The target was a bacterial protein containing an Immunity protein 63 domain, and the sequence used may represent just one domain of it. The site was a largely helical surface mixing hydrophobic and charged side chains, bordered by strands and loops.

Target sequence: MIFNYNDIQEMIFSYASKIGLHNSEVFLNTSASDYGYPYIEIKNNFYHLVVSERGKEVYRYTTKNIDELLYEFFSMKISTMSIKYELEHRVENQDSRRIIFSRRIYLMSAMNPEWGEKMKREVSYILSKNPYNDIS

The binder was a 120-residue nanobody, numbered sequentially rather than by an antibody scheme.

Starting sequence: QVQLQESGGGLVQPGGSLRLSCAASGSTFIFLSMGWYRQTPGNQRELVATILSPDYTHYADSLKGRFTISRENAENTVYLQMNSLKPEDTAIYYCKYLHMSKGRKIALYWGQGTQVTVSS

A model of the two together, with the target as the first chain:
């Protein structure tokens, strides 16, 4: 079963409201733009999340699972939010990823508890390879 | 692996200007943020400016209006234009790069640093 663009947009609005995003901040892009914003493509019964910059595709995530698509979409959306949050709440003498990762997990959990747990596992894996370094 | 190369540092008189650049090379997927930090002897690195994707800039309050961060289109290069330089701006300036790679891995990289000296 493949949801249409309108269904996906409504799901995005529903999740986005749980983290305080207005509908205008999460309108679904369905084709490449000059600004390189991610867009969603439904093609051959797959969902695709695509990033193109100046006519060149630099990222494509493909899945048949709507939950995986939405997780990927929001993983990108909350990255900017989390970096802004860290800049506004900086703690000197620590790795900025401490606040960024904590905020990403918080936002994911607020939208979906299972997404929160998934993000925790992803963060744990990242840190196993690149531990925090509190040089700032 | 991403490598960062700063350039543009040097010796300048008070009131002068310098433009620092930081070029990121290596396999990168999504630019999240790139920024400048500075460090004086005996102190920790302090934020100077950050630019995010999409275009969002952030400056340390004390430096607003004198320093401008920008990104060159089509390149993973960020610039810091420093105007009206004062002796207290003397420091090593480090580039910091935060990016998201395949598999939603967020990685942080630091450059080697470039010396800026403002002498009276």
């Amino acid at each position: 079963m493949i949801f249409n663009y309108n269904d996906i947009q409504e799901m995005i609005f529903s999740y986005a409201s749980k983290i305080g995003l207005h509908n205008s901040e999460v309108f679904l892009n369905t084709s490449a733009s000059d600004y390189g914003y991610p867009y969603i493509e439904i093609k051959n019964n797959f969902y695709h999340l695509v990033v193109s910059e100046r006519g060149k595709e630099v990222y494509r995530y493909t899945t048949k699972n709507i939950d995986e698509l939405l997780y990927e979409f929001f993983s990108m959306k909350i990255s900017t939010m989390s970096i802004k949050y860290e800049l506004e709440h900086r703690v000197e003498n620590q790795d900025s990823r401490r606040i960024i990762f904590s905020r990403r997990i918080y936002l994911m959990s607020a939208m979906n508890p299972e997404w929160g747990e998934k993000m925790k596992r992803e963060v744990s894996y990242i840190l196993s390879k690149n531990p925090y370094n509190d040089i700032s | 692996q991403v490598q960062l190369q700063e350039s543009g540092g040097g010796l300048v008189q008070p009131g002068g200007s310098l433009r620092l650049s930081c070029a990121a090379s290596g396999s990168t997927f999504i630019f999240l943020s790139m920024g400048w930090y500075r460090q004086t002897p005996g102190n920790q690195r302090e934020l100077v400016a950050t630019i995010l994707s999409p275009d969002y800039t952030h400056y340390a309050d004390s430096l607003k209006g004198r320093f401008t961060i920008s990104r060159e289109n089509a390149e993973n290069t960020v610039y810091l234009q420093m105007n009206s330089l004062k002796p207290e701006d003397t420091a090593i300036y480090y580039c910091k790069y935060l990016h998201m790679s395949k598999g939603r891995k967020i990685a942080l990289y630091w450059g080697q640093g470039t010396q800026v000296t403002v002498s009276s």

All structures and outcomes here were model predictions, and none was checked by experiment. Each candidate was made by replacements in the binder and compared with its parent, the best design up to that point.

Ser33Leu/His58Asn changed a CDR1 serine that grazed target Ile83 and a CDR2 histidine that lay against target Leu87. Once it was introduced, the nanobody became a weaker binder in the prediction, and the parent was kept. No reliable pose emerged. Crowding at 33 or loss of the ring at 58 may have contributed.

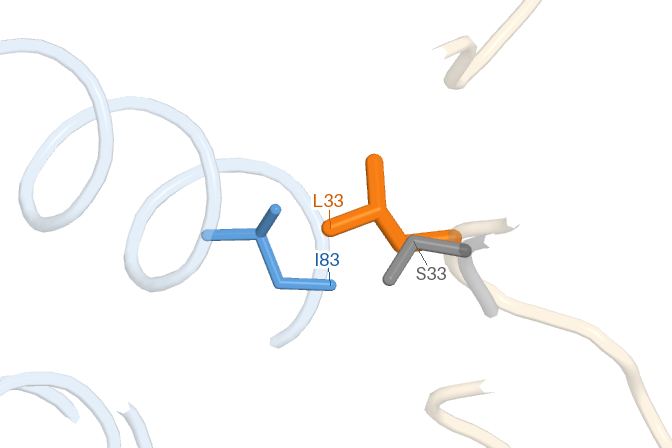
Ser33Leu beside target Ile83, with the old side chain in gray, the new one in orange and target residues in blue. The close-ups each come from a single predicted structure, whose polar contacts are dashed; the text goes by what most predictions agree on, which may be fewer bonds.

Leu52Lys/His58Trp altered CDR2, where the leucine rested on target Ile83 and Lys84 and the histidine on Leu87. Predicted affinity decreased sharply, and the parent stayed. The complex could not be modelled with confidence, but a lysine would plausibly suit neither the hydrophobic patch nor the positive charge of target Lys84, and tryptophan may have been too bulky.

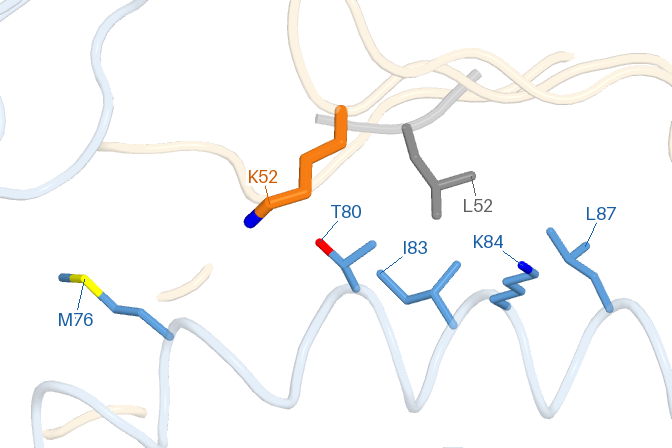
Leu52Lys with target Met76, Thr80, Ile83, Lys84 and Leu87.

Gly103Asn replaced a CDR3 residue with no stable target contact. The computed verdict for binding was improvement, and this candidate became the parent. The asparagine made no stable contact either, though binder Leu47 and Leu52 now reached target Leu87 and binder Phe29 left target Tyr59. Any benefit was presumably indirect, perhaps through loop shape.

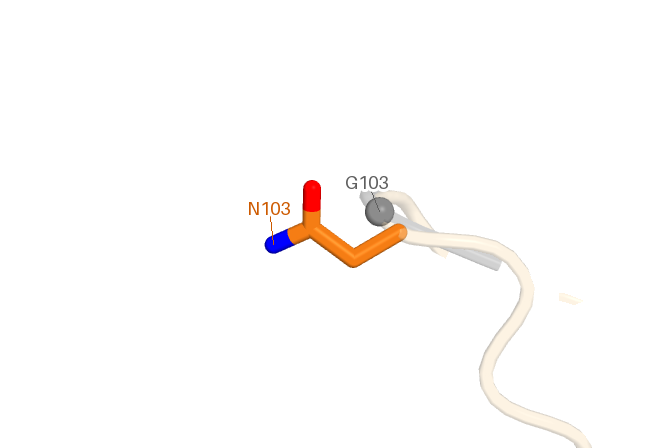
Gly103Asn, with no target residue near enough to draw.

Ser33Arg/Tyr56His/Arg104Asn/Ile106Thr spanned all three CDRs. Ser33 had skimmed target Ile83, Tyr56 had lain along Lys84, binder Arg104 had formed salt bridges with Glu72 and Glu122, and Ile106 had touched the target's Phe101 and Arg104. With these replacements, the model appeared to bind far less tightly, and they were dropped. There was no dependable pose; losing the salt bridges was one plausible cause among several.

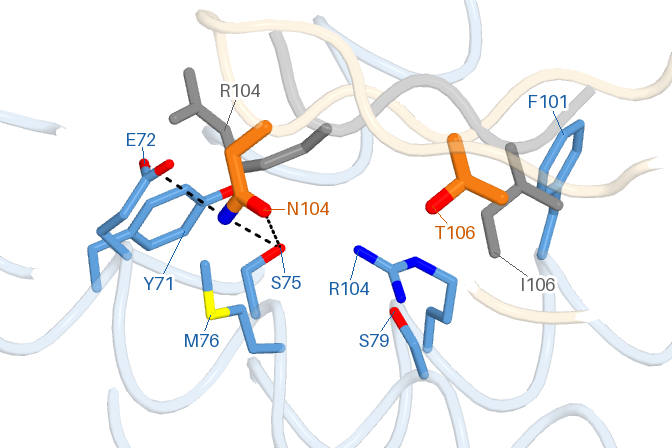
Arg104Asn/Ile106Thr with target Tyr71, Glu72, Ser75, Met76, Ser79, Phe101 and Arg104.

His58Tyr/Lys105Asp exchanged the histidine on target Leu87 and a CDR3 lysine on target Ile126. Carrying both, the binder was expected to attach more firmly, and it became the parent. Tyr58 covered target Leu87 and Glu88, Asp105 stayed against Ile126, and binder Glu75 gained a salt bridge to target Arg54. The phenol ring may have fitted better, or an acid may have suited the nearby target arginines; the two effects were not separated.

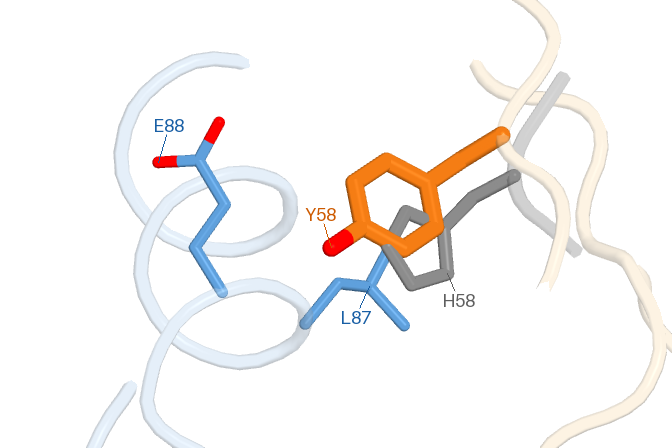
His58Tyr with target Leu87 and Glu88.

Pro54Asp replaced a CDR2 proline that leaned on target Tyr37. Modelled in complex, the variant was seemingly no different as a binder, and the parent remained. Asp54 formed a salt bridge with target Lys84, but binder Ser53 lost its backbone hydrogen bond to Thr80, and binder Ile30 and Leu52 lost contact with Tyr59 and Leu87, respectively. The gain and losses may have cancelled.

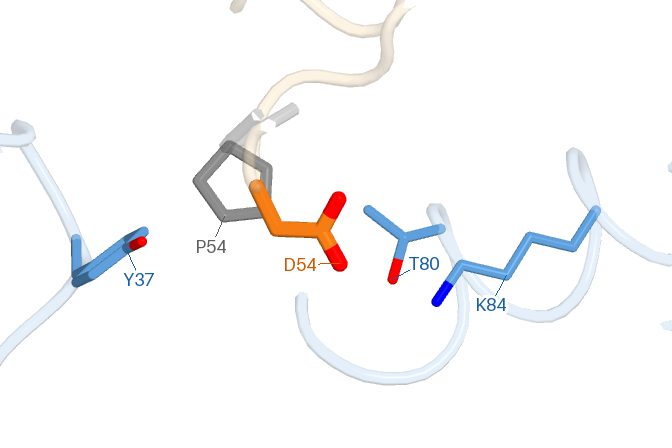
Pro54Asp with target Tyr37, Thr80 and Lys84.

Ser53Tyr/Ile106Trp enlarged the serine whose backbone bonded to target Thr80 and the isoleucine on target Phe101 and Arg104. Once it was introduced, predicted binding was neither tighter nor weaker, so the parent stood. Tyr53 kept that bond and reached target Gly36 and Pro38, while Trp106 spread over target Ser79, Ile83, Ile100, Phe101, Arg104 and Ile126. Binder Leu32 lost target Ile83 and binder Glu75 its salt bridge, so the added bulk may simply have traded contacts.

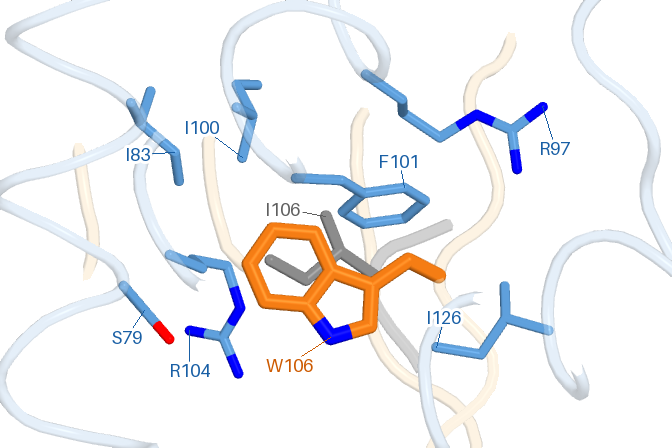
Ile106Trp with target Ser79, Ile83, Arg97, Ile100, Phe101, Arg104 and Ile126.

Phe29His/Lys102Arg changed CDR1 and CDR3 residues that only brushed target Val58 and Tyr59, respectively. Computed affinity increased, and the pair was carried forward. His29 had no lasting contact, whereas Arg102 settled against target Tyr59 and binder Tyr37 gained a hydrogen bond to target Arg90. Arginine's flat guanidinium group often sits well on an aromatic ring, which may have helped, although some CDR2 contacts were lost.

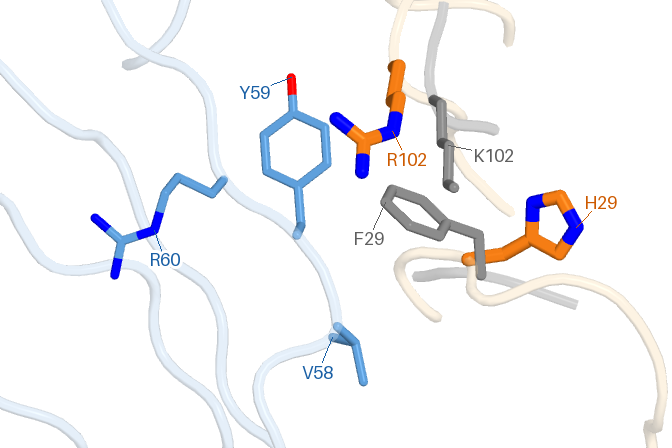
Phe29His/Lys102Arg with target Val58, Tyr59 and Arg60.

His29Gly removed a side chain that had no lasting hold on the target. The predicted verdict was no change, and the parent was retained. Gly29 also stayed clear of the target, and contacts elsewhere were reshuffled. The histidine apparently contributed little.

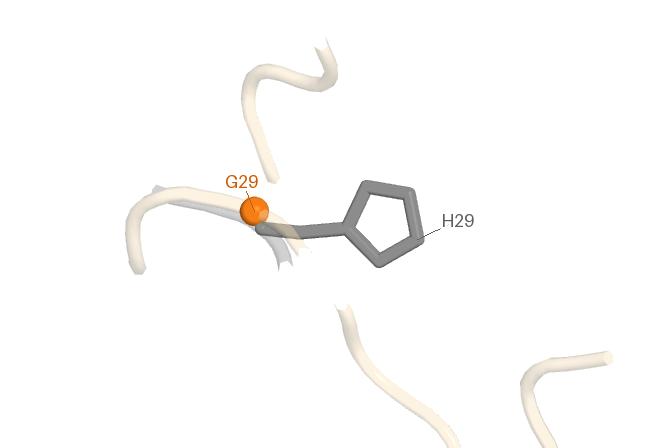
His29Gly, with no target residue within drawing range.

Thr28Ser/Ser33Gly trimmed CDR1, where the threonine rested on target Val58 and the serine grazed Ile83. With it, the modelled binder appeared to bind more tightly and became the parent. Both positions touched the target less, but binder Tyr56 and Arg104 gained hydrogen bonds to target Glu88 and Ser75, respectively. Binder Lys96 also lost its bond to target Ser96 and its closeness to the like-charged Arg90. The smaller residues may have let the binder seat differently.

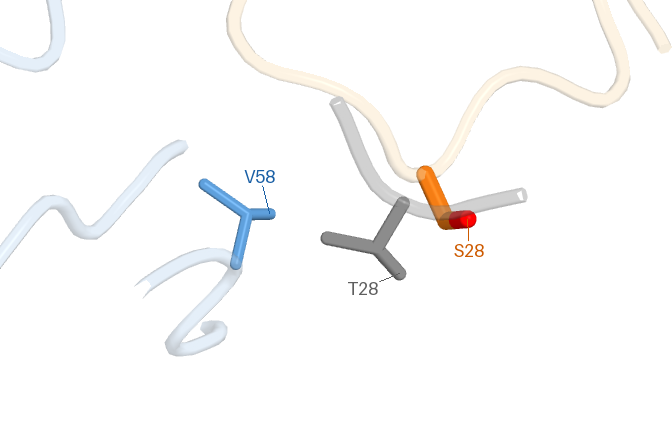
Thr28Ser with target Val58.

His29Gly/Leu32Glu/Pro54Asp/His99Ala replaced the CDR1 leucine on target Ile83, the proline on target Tyr37, and histidines in CDR1 and CDR3 that lacked stable contacts. Carrying this set, the binder was predicted to attach more firmly, and it became the parent. Glu32 hydrogen-bonded to target Ser79 and Thr80 while still lying against Ile83, and Asp54 paired with Lys84. Gly29 just reached target Val58, and Ala99 made no stable contact. Since His29Gly and Pro54Asp had each been neutral in earlier parents, Glu32 was a plausible contributor, but it was never isolated.

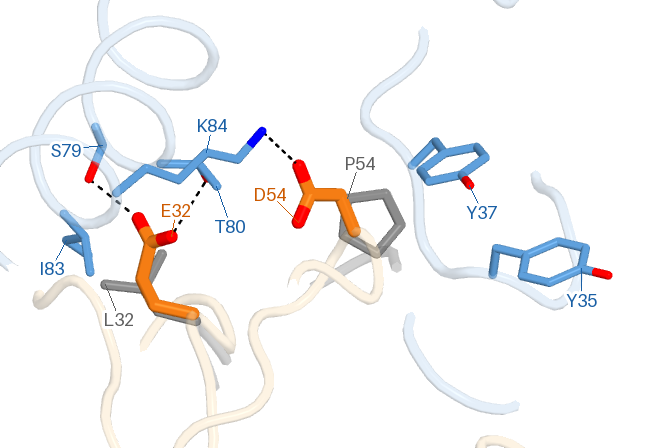
Leu32Glu/Pro54Asp with target Tyr35, Tyr37, Ser79, Thr80, Ile83 and Lys84.

Arg104Ser/Ile106Pro changed the arginine that bonded to target Glu72, Glu122 and Ser75, and the isoleucine, by then against target Arg97. In the modelled complex the variant was seemingly a weaker binder, and it was set aside. Ser104 kept only a backbone hydrogen bond to the target's Arg104, Pro106 met target Phe101, and binder Asp105 lost a salt bridge it had acquired with Arg97. The missing charge pairs were the likely cost.

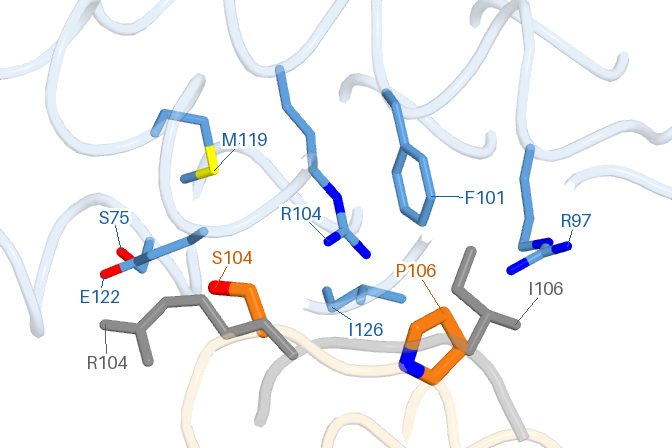
Arg104Ser/Ile106Pro with target Ser75, Arg97, Phe101, Arg104, Met119, Glu122 and Ile126.

Asp54Ser/Asp105Trp replaced the acids paired with target Lys84 and Arg97; Asp105 had also hydrogen-bonded to target Asn130 and touched Ile126. Once it was introduced, the nanobody became a much weaker binder in the prediction, and the parent was kept. Ser54 scarcely reached target Thr80, and Trp105 lay on Ile126 and Asn130 without the polar bonds. Aromatic surface apparently could not make up for the lost salt bridges.

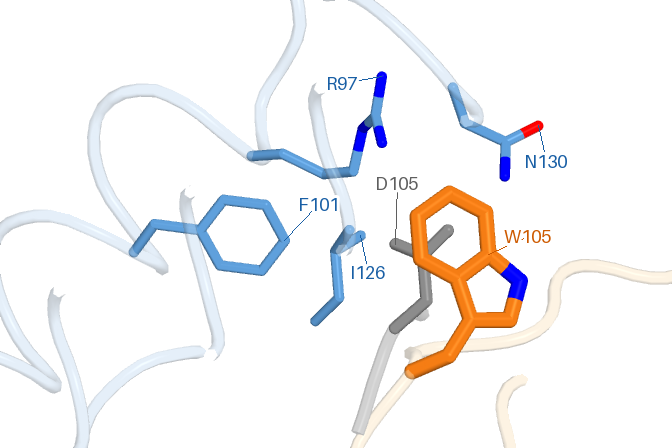
Asp105Trp with target Arg97, Phe101, Ile126 and Asn130.

Tyr58Leu/Asp105Gly changed that same CDR3 aspartate and the tyrosine, which both covered target Leu87 and hydrogen-bonded to its backbone. Predicted affinity decreased, and the parent stayed. Leu58 kept the nonpolar contact but had no hydroxyl to offer, and Gly105 only skimmed target Arg104 and Ile126. Lost polar bonds at either position could have explained the drop.

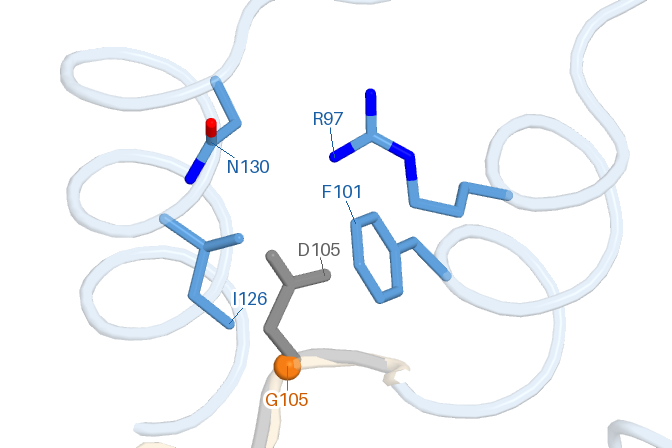
Asp105Gly with target Arg97, Phe101, Ile126 and Asn130.

Phe31Ser/Asp105Lys replaced a CDR1 residue whose backbone bonded to target Glu53, along with the partner of target Arg97 and Asn130. The computed verdict was severe impairment, and the pair was dropped. Ser31 had no stable contact, and Lys105 merely brushed target Ile126. The charge reversal removed a salt bridge and may have added repulsion from Arg97, though the loosened CDR1 could also have mattered.

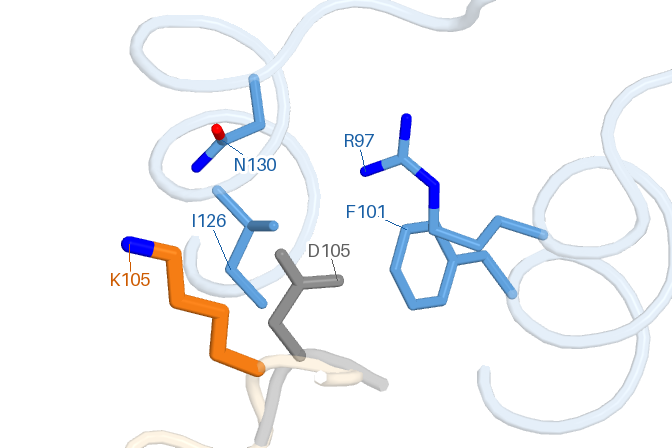
Asp105Lys with target Arg97, Phe101, Ile126 and Asn130.

Arg104Met/Asp105Val put hydrophobic residues in place of those paired with target Glu72, Glu122 and Arg97. With it, the model appeared to bind far less tightly, leaving the parent in place. Met104 nestled among target Arg104, Met119, Glu122 and Val123, Val105 hardly touched Ile126, and binder Phe31 lost its bond to Glu53. Nonpolar contact seemed a poor substitute for complementary charge here.

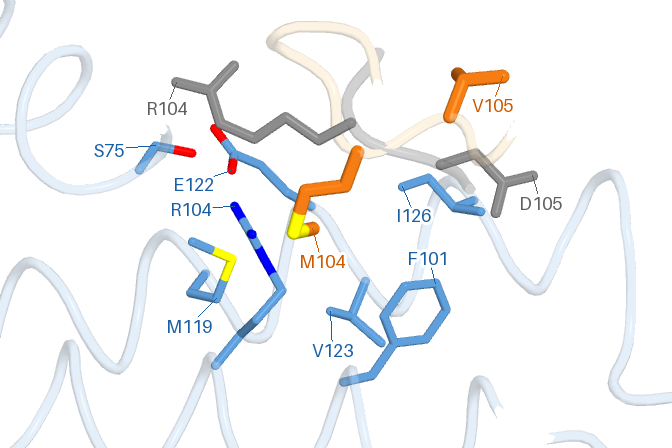
Arg104Met/Asp105Val with target Ser75, Phe101, Arg104, Met119, Glu122, Val123 and Ile126.

Gly29Pro/Ser53Pro/Arg104Glu/Ile106Phe changed residues in glancing contact with target Val58 and Thr80, the arginine between target Glu72 and Glu122, and the isoleucine on Arg97. Carrying these, the binder was expected to attach much less firmly, and the parent was retained. The pose shifted: Glu104 only grazed target Ile126, Phe106 lay on Arg97 and Phe101, and CDR1 lost its hydrogen bonds to Glu53 and Thr80. The target glutamates probably repelled the new acid, although the prolines, still scarcely in contact, may also have strained their loops.

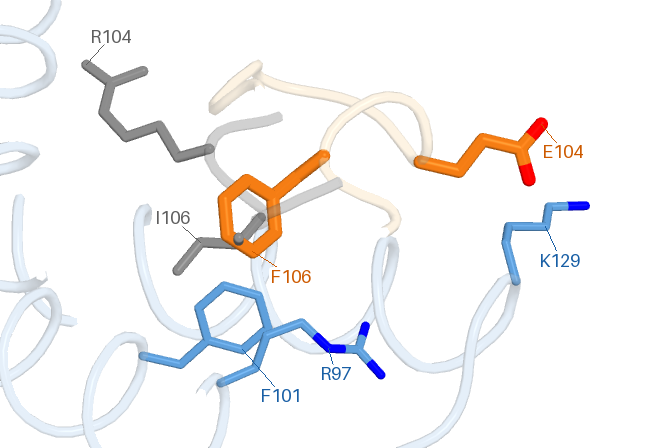
Arg104Glu/Ile106Phe with target Arg97, Phe101 and Lys129, the old binder being overlaid on the new pose.

The best design overall was the candidate produced by His29Gly/Leu32Glu/Pro54Asp/His99Ala. It was predicted to bind far better than the starting nanobody, with a confidently modelled interface, and differed from it by Thr28Ser/Phe29Gly/Leu32Glu/Ser33Gly/Pro54Asp/His58Tyr/His99Ala/Lys102Arg/Gly103Asn/Lys105Asp.

Final sequence: QVQLQESGGGLVQPGGSLRLSCAASGSSGIFEGMGWYRQTPGNQRELVATILSDDYTYYADSLKGRFTISRENAENTVYLQMNSLKPEDTAIYYCKYLAMSRNRDIALYWGQGTQVTVSS

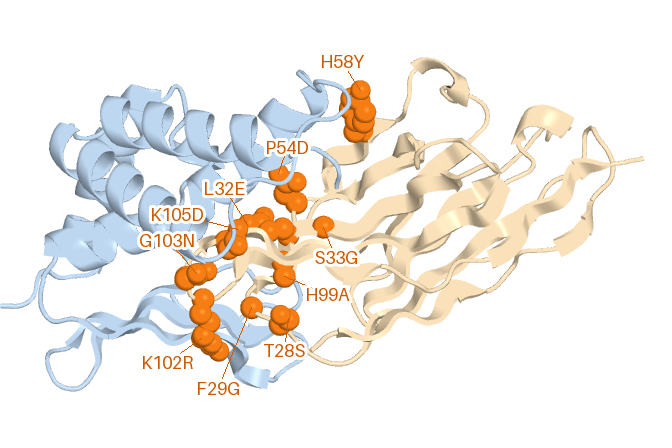
The whole final complex, with the target in pale blue, the binder in pale orange and side chains that differ from the start as orange spheres.

Taken together, the predictions favored a binder that matched the target's charges around a hydrophobic center. In CDR3, that meant arginine at 104 for target Glu72 and Glu122, and aspartate at 105 for target Arg97 and Asn130. Every candidate that gave up either fared worse, though always alongside other replacements. In CDR2, the favored designs had leucine at 52 over target Ile83 and Leu87, tyrosine at 56 along Lys84 and Glu88, and tyrosine at 58 on Leu87. Aspartate at 54 paired with target Lys84 but brought no gain alone. In CDR1, the best design used Ile30 against target Val51, Tyr59 and Met76, the Phe31 backbone for Glu53, and glutamate at 32 for Ser79 and Thr80, with glycine at 33. Position 29 appeared to need no side chain, and Asn103 helped without a stable contact of its own.

The predictions argued against neutralizing or reversing the charges at binder positions 104 and 105 and, less directly, against large residues at 33 or lysine at 52. Extra bulk at 53 and 106 enlarged the contact surface there without any predicted gain in binding.